Side-chain replacements in a nanobody designed against a Bacillus photo-lyase

An isoleucine on one strand of the target offers its backbone for hydrogen bonding, at a site that also takes in nearby helices and loops. The target is deoxyribodipyrimidine photo-lyase from the Bacillus cereus group, possibly a single domain of it, and the binder is a nanobody. All structures and binding effects described here are computed, not measured.

Target sequence: MQNKIIVMFQKDFRLYDNPALFEAVQSGEVLPVYVQDETFSIGSAAKWWLRHAIMDVQKQLKALGSTLIIRKGNTQEEILSLIKQLDITAEYWNSCYDPDRLKSNQKMKMILEDKGIICKEFNSHL

Starting nanobody: QVQLVESGGGLVQPGGSLRLSCAASGSISDINSVGWYRQAPGEQRESVASMFRSGRTYYADSVKGRFTISRDNAKNTVALQMNSLKPEDTAVYYCHALIQEGDFTNIYWGQGTQVTVSS

Backbone model:
Amino acid sequence: MQNKIIVMFQKDFRLYDNPALFEAVQSGEVLPVYVQDETFSIGSAAKWWLRHAIMDVQKQLKALGSTLIIRKGNTQEEILSLIKQLDITAEYWNSCYDPDRLKSNQKMKMILEDKGIICKEFNSHL
Amino acid sequence: QVQLVESGGGLVQPGGSLRLSCAASGSISDINSVGWYRQAPGEQRESVASMFRSGRTYYADSVKGRFTISRDNAKNTVALQMNSLKPEDTAVYYCHALIQEGDFTNIYWGQGTQVTVSS
């Protein structure tokens, strides 16, 4: 059985030195996902940098024969939809210390685990 | 706007073969993945076969070695060759695609085609 694993990209749009991505690649077929969720407010300069980071990582993923799945909406709703539609078995992400994102990720983890989805959160290096 | 249309379903005896086809119509920008799912009566929809942008494929264990997914980029079609069919393969088969359109990835489903494997 081949596992399908969502790797959530939140604020760390890099392929190198990415613990969640590294572990997911060894565990199954990886679906990299970013959800543009307007409930996480950011400033105009940060939006500019974020857009360029997303474009850069998408270019790198396409060069490797993959793609970043880019959704817009509520993060929980979009992830649950992808899980159901694509028969996803696991979701991995790197810790994000933004309070709103941390709270959202913990709530998401509880919901996904209740549905039998394997969730793994990876701490960044200190 | 993209539409996915399945064809090739039907009634077949156990051990037989069918070839399903999925044609995409409309403007197609960039395909992230395509695939086939199936749903038997009273059951949840399940993944059967997928092909990612790289050409890498995935097959459910129940169909591995019997089913083959393929893609014809010139005709904008995806096919599922189903050999050695079993009664357990009876289901409605759906074509599925993730397509990047502008900045976002959109999800498309076909209407489904019935496959019935029976004596």

Numbering runs sequentially along each chain, without an antibody scheme. In the starting model, binder Thr105 in CDR3 pairs backbone to backbone with that isoleucine, target Ile70. CDR1 reaches target Lys62 and Thr67, CDR2 lies against target Gln2, Lys4, Glu29 and Gly65, and framework residues Tyr37 and Trp109 meet target Gln85. Each candidate is made from the best design so far, the incumbent, and compared with it.

The first candidate carries F104R in CDR3, where the phenylalanine rests against target Gln36, Ile70, Arg71 and Lys72. It is predicted to bind worse and is set aside. The model finds no reliable placement for it, perhaps because the replacement brings a positive charge close to two basic target residues.

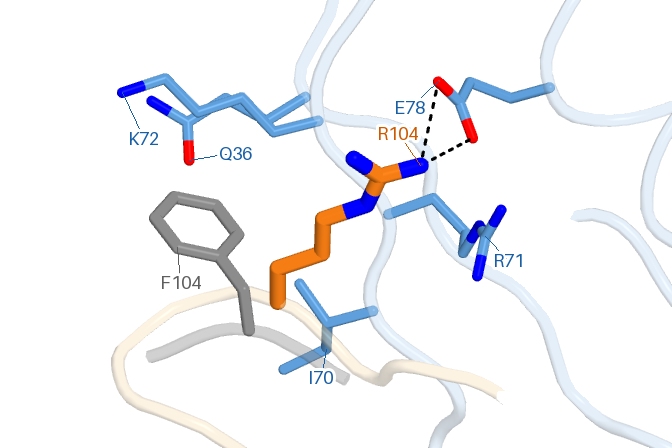
F104R, with the old side chain in gray, the new one in orange, and target Gln36, Ile70, Arg71, Lys72 and Glu78 in blue. Only one of the repeated predictions is pictured each time, with dashes for its possible hydrogen bonds; a bond that most other predictions lack is treated as absent in the text.

S50N alters a CDR2 serine that only grazes target Lys4. The replacement is predicted to be harmless but brings no advantage, so the starting design stays. Asparagine is just as marginal a partner for the lysine, although binder Leu98 gains contact with target Ile69.

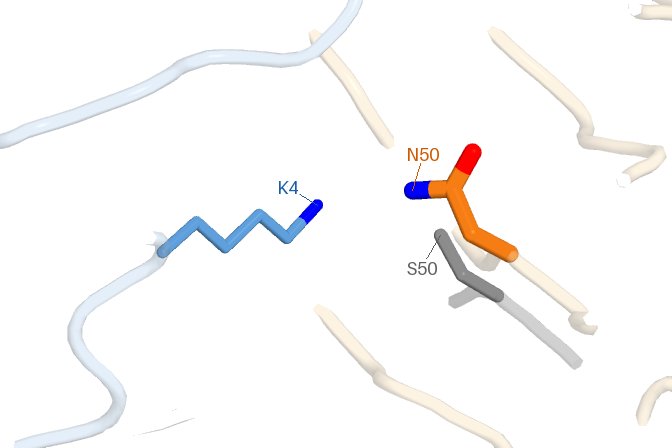
S50N beside target Lys4.

S33Y/T105H changes a CDR1 serine with no steady target contact, along with the threonine that lies against target Ile69 and hydrogen-bonds to Ile70 and Arg71. This candidate is a better predicted binder and becomes the incumbent. Tyr33 reaches target Leu86, while His105 keeps the threonine's contacts. Binder Arg53 gains a bond to the target Gly65 backbone and binder Leu98 meets target Ile69, while the losses include the salt bridge from binder Asp30 to target Lys62. The tyrosine's added packing may explain the gain, but neither replacement is tested alone.

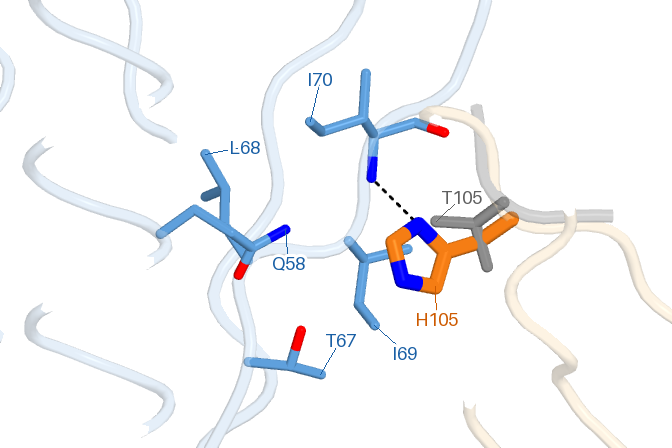
T105H with target Gln58, Thr67, Leu68, Ile69 and Ile70.

In S54D/F104Y, the residues replaced are a CDR2 serine bonded to target Glu29 and the phenylalanine lying across target Gln36, Ile70, Arg71 and Lys72. By the model, the pair is less likely to bind, and it is dropped. Asp54 contacts target Gly65 instead, and binder Arg53 loses its bond there. Tyr104 hydrogen-bonds to target Gln36 but gives up Arg71. Either an acid near Glu29 or a repositioned ring could be responsible.

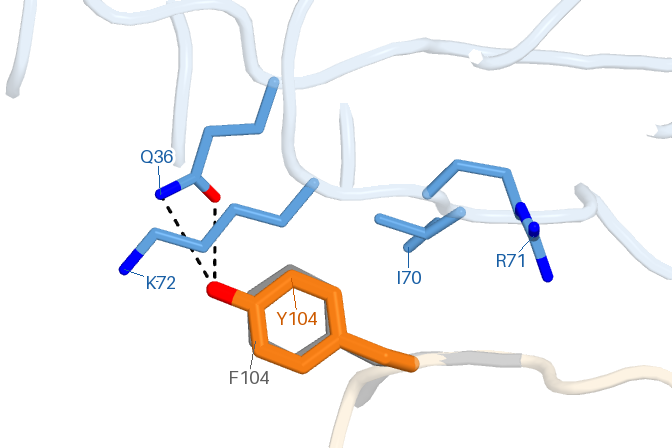
F104Y with target Gln36, Ile70, Arg71 and Lys72.

F104V/N106R replaces the same phenylalanine and a CDR3 asparagine that brushes target Arg71. The result is inferior by the score, and the incumbent stands. Val104 scarcely reaches target Gln36 and Ile70, and Arg106 remains only loosely in touch with Arg71. Valine is probably too short to cover this patch, though the added charge may also count.

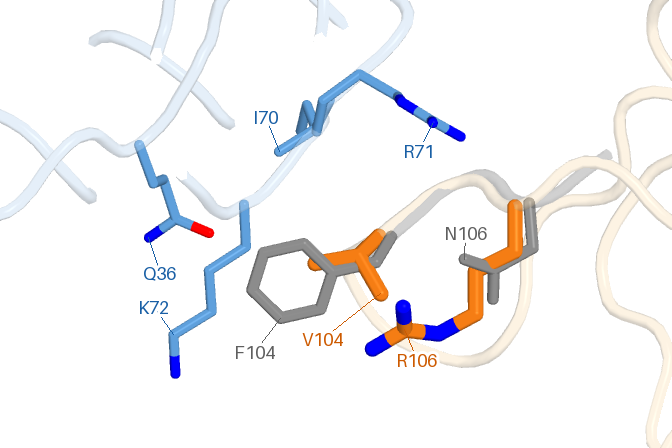
F104V/N106R near target Gln36, Ile70, Arg71 and Lys72.

Y58S/L98Y acts on a CDR2 tyrosine that covers target Gln2, Lys4 and Glu29 and a CDR3 leucine that touches target Ile69. The candidate is predicted to bind far worse and is discarded. No dependable pose emerges, so the cost of removing one ring cannot be separated from that of placing a hydroxyl near nonpolar target residues.

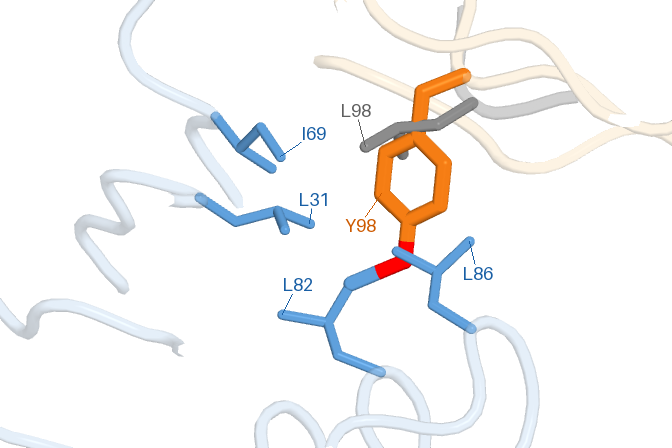
L98Y among target Leu31, Ile69, Leu82 and Leu86.

Y33I/Q100H exchanges the tyrosine resting on target Leu86 and a CDR3 glutamine that hydrogen-bonds to target Lys62. Together the replacements are predicted to be harmful, and neither is kept. Ile33 still meets Leu86, but His100 has no steady partner. The lost bond to the lysine is a plausible cause, although isoleucine may also substitute imperfectly for the ring.

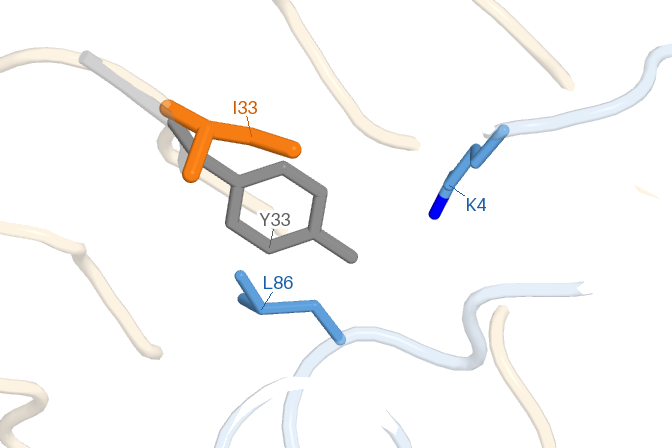
Y33I beside target Lys4 and Leu86.

F104E puts an acid in place of the ring that spans target Gln36, Ile70, Arg71 and Lys72. This is a much poorer predicted binder and is not retained. Glu104 keeps contact only with Lys72. Although its charge complements the basic neighbours, the patch appears to need a broad nonpolar face, which can lie along the hydrocarbon portions of arginine and lysine.

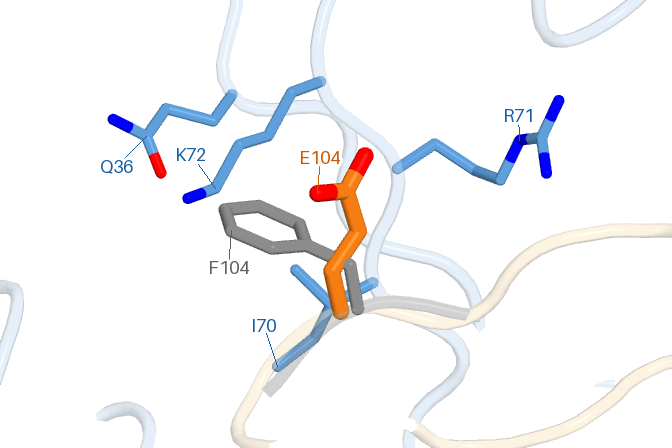
F104E facing target Gln36, Ile70, Arg71 and Lys72.

R53K replaces a CDR2 arginine that hydrogen-bonds to the backbone of target Gly65 and Ser66. Predicted binding is essentially unchanged, and the arginine stays. Lysine merely skims target Gly65, Ser66 and Thr67, which suggests that those hydrogen bonds contribute little overall.

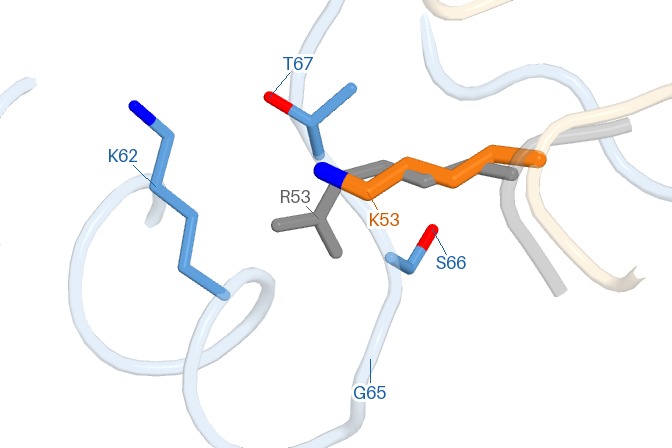
R53K near target Lys62, Gly65, Ser66 and Thr67.

I31L changes a CDR1 isoleucine that has no steady contact with the target. The candidate is superior by the score and takes over as incumbent. Leu31 makes no steady contact either, so the interface contacts do not explain the gain.

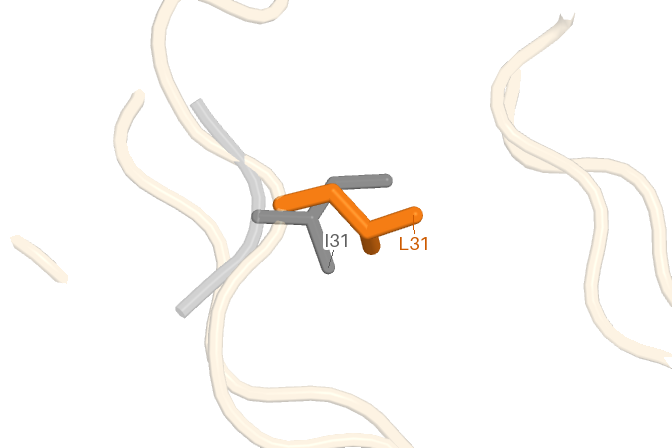
I31L, with no target residue close enough to be drawn.

H105M replaces the histidine that lies against target Ile69 and bonds to Ile70 and Arg71. The model makes this candidate far less likely to bind, and histidine is kept. The nanobody no longer has a well-defined position on the target. Threonine and histidine both support the backbone pairing, so a polar side chain capable of hydrogen bonding may help to secure it in a way methionine cannot.

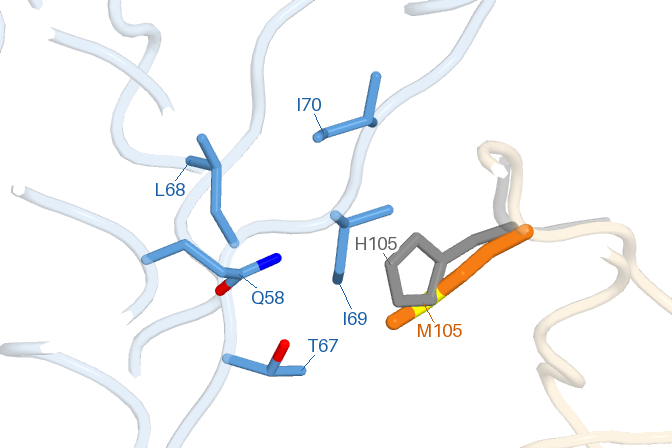
H105M with target Gln58, Thr67, Leu68, Ile69 and Ile70.

L98F enlarges the CDR3 leucine that touches target Ile69. The replacement is predicted to be helpful and is carried forward. Phe98 reaches target Leu82 and Leu86 as well as Ile69, and the pose shifts. Binder Tyr33 leaves Leu86 to hydrogen-bond with target Lys4 and Glu29, while binder Tyr37 loses its bond to target Gln85 and binder Phe52 leaves Lys4. The ring probably fills the hydrophobic space between strand and helix more fully. The earlier tyrosine here differed by a hydroxyl and was accompanied by Y58S, either of which could explain the contrast.

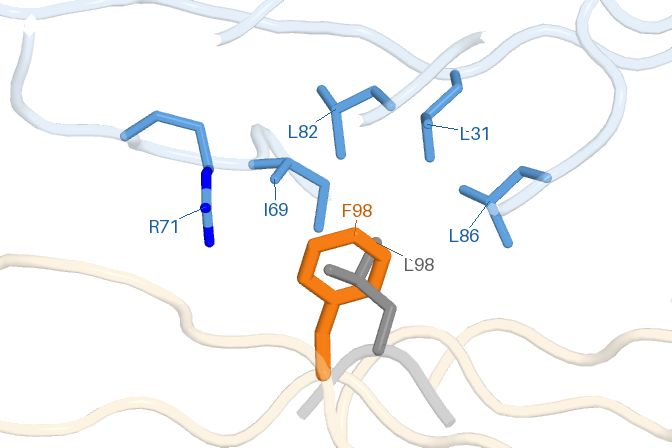
L98F among target Leu31, Ile69, Arg71, Leu82 and Leu86.

F52T replaces a CDR2 phenylalanine that now sits against target Leu31, Pro32, Ser66 and Thr67. The candidate is a poorer predicted binder and is set aside. Thr52 bonds to the target Gly65 backbone and touches Ser66, while binder Arg56 loses its hold on Gly65. The new hydrogen bond apparently does not repay the lost packing.

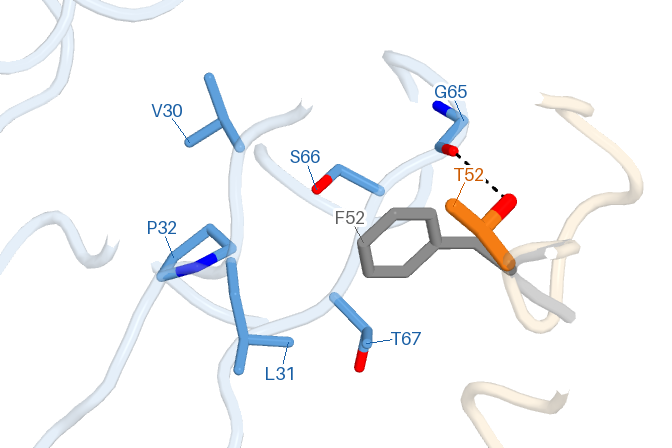
F52T with target Val30, Leu31, Pro32, Gly65, Ser66 and Thr67.

F104R is applied to the present incumbent, whose phenylalanine still covers target Gln36, Ile70, Arg71 and Lys72. It is predicted to be harmful in this setting too, and is dropped. Arg104 retains only Lys72, and binder Phe52 slips from target Leu31 and Pro32. A flexible, charged chain seems a poor substitute for the ring.

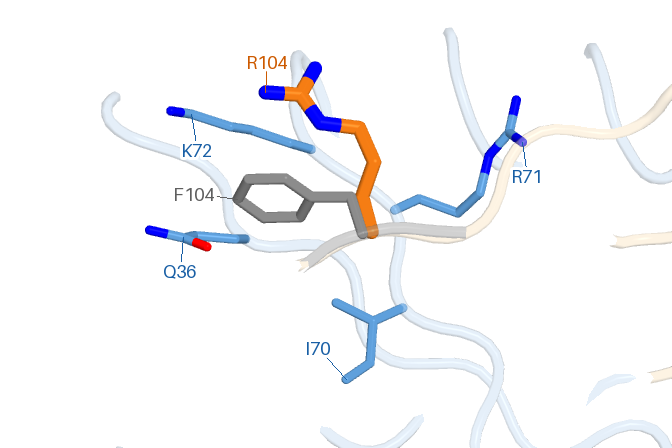
F104R beside target Gln36, Ile70, Arg71 and Lys72.

I107T alters a CDR3 isoleucine that leans on Gln85 and Leu86 of a target helix. By the score the candidate is far inferior, so isoleucine remains. The model cannot place this variant with confidence. Threonine keeps the branched shape but is smaller and polar, which probably weakens the hydrophobic cluster around Leu86.

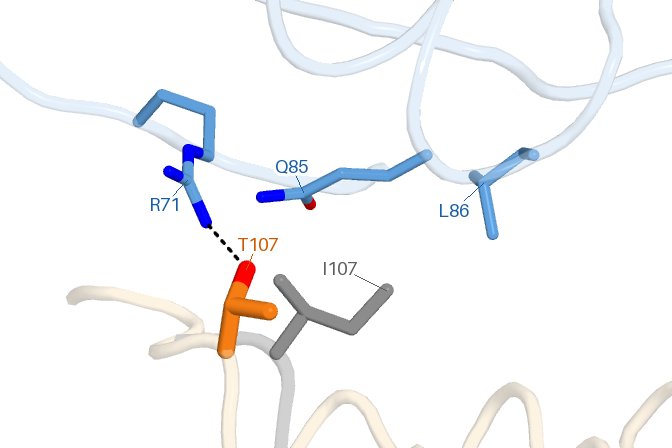
I107T near target Arg71, Gln85 and Leu86.

Y33S/F104V replaces the tyrosine that bonds to target Lys4 and Glu29 and touches Leu31, together with the phenylalanine on target Gln36, Ile70, Arg71 and Lys72. The candidate is predicted to bind much worse and is discarded. It has no settled pose. Removing rings from two separate patches probably costs too much packing, but the share due to each is unknown.

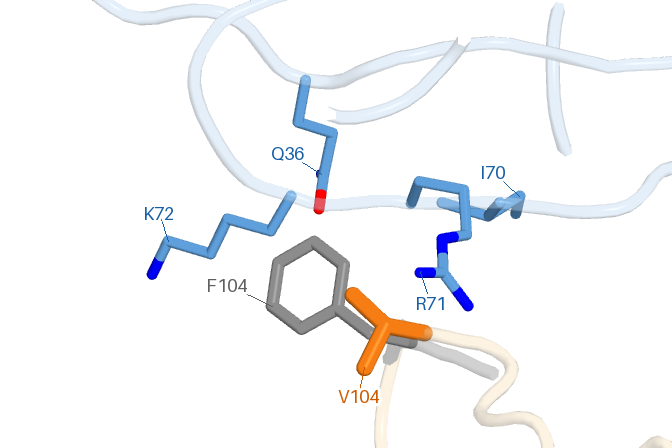
F104V facing target Gln36, Ile70, Arg71 and Lys72.

S50K lengthens the CDR2 serine, which now hydrogen-bonds to target Glu29. The replacement is predicted to be very harmful, and serine is kept. No trustworthy pose results. Lysine could in principle pair with the glutamate, but it may be too long for the space or be repelled by target Lys4. The shorter, neutral asparagine was tolerated here, although that was before the pose shifted.

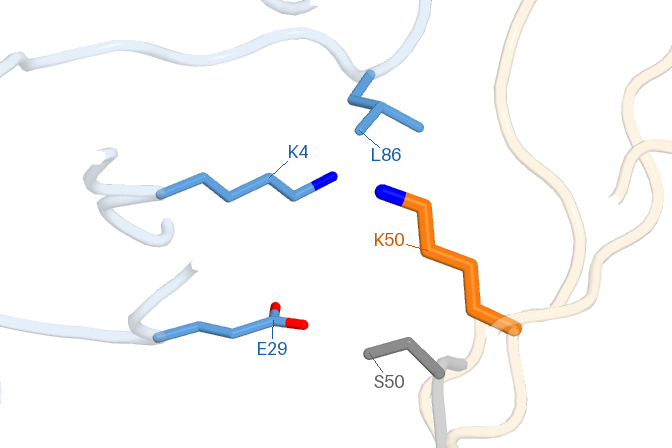
S50K with target Lys4, Glu29 and Leu86.

The best design overall carries I31L/S33Y/L98F/T105H. It is predicted to bind far better than the starting nanobody, and its interface is modelled with confidence.

Final nanobody: QVQLVESGGGLVQPGGSLRLSCAASGSISDLNYVGWYRQAPGEQRESVASMFRSGRTYYADSVKGRFTISRDNAKNTVALQMNSLKPEDTAVYYCHAFIQEGDFHNIYWGQGTQVTVSS

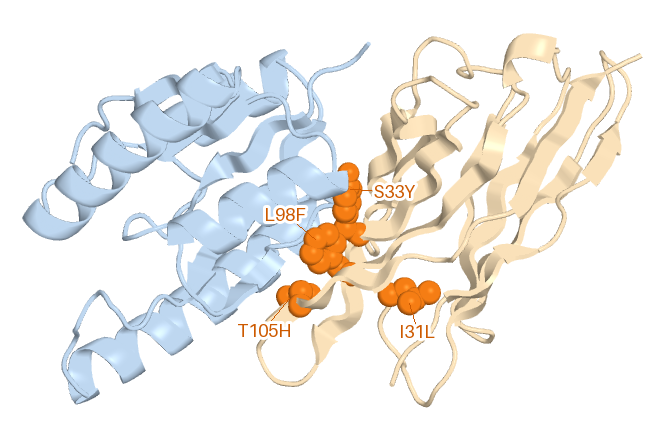
The final complex, with the target in pale blue, the binder in pale orange and the side chains that differ from the start as orange spheres.

The predictions favor a binder whose CDR3 pairs with the backbone of target Ile70 and surrounds that pairing with nonpolar contacts. Binder position 104 prefers phenylalanine against target Gln36, Ile70, Arg71 and Lys72, and position 105 supports the pairing with histidine or threonine. Binder Phe98 covers target Ile69, Leu82 and Leu86, with binder Ile107 and Trp109 adjoining it on target Gln85 and Leu86. Elsewhere, the favored design has an aromatic ring at binder position 52 over target Leu31 and Pro32, a tyrosine at 33 bonded to target Lys4 and Glu29, and a small neutral residue at 50.

The predictions disfavor a charge of either sign at binder position 104, methionine at 105, threonine at 52 or 107, and lysine at 50. Valine or tyrosine at 104 and the removal of binder Tyr33, Tyr58 or Gln100 are also suspect, though these appear only in paired replacements. On this surface, close nonpolar fit is a better guide to predicted binding than adding a charge opposite to that of a nearby target residue.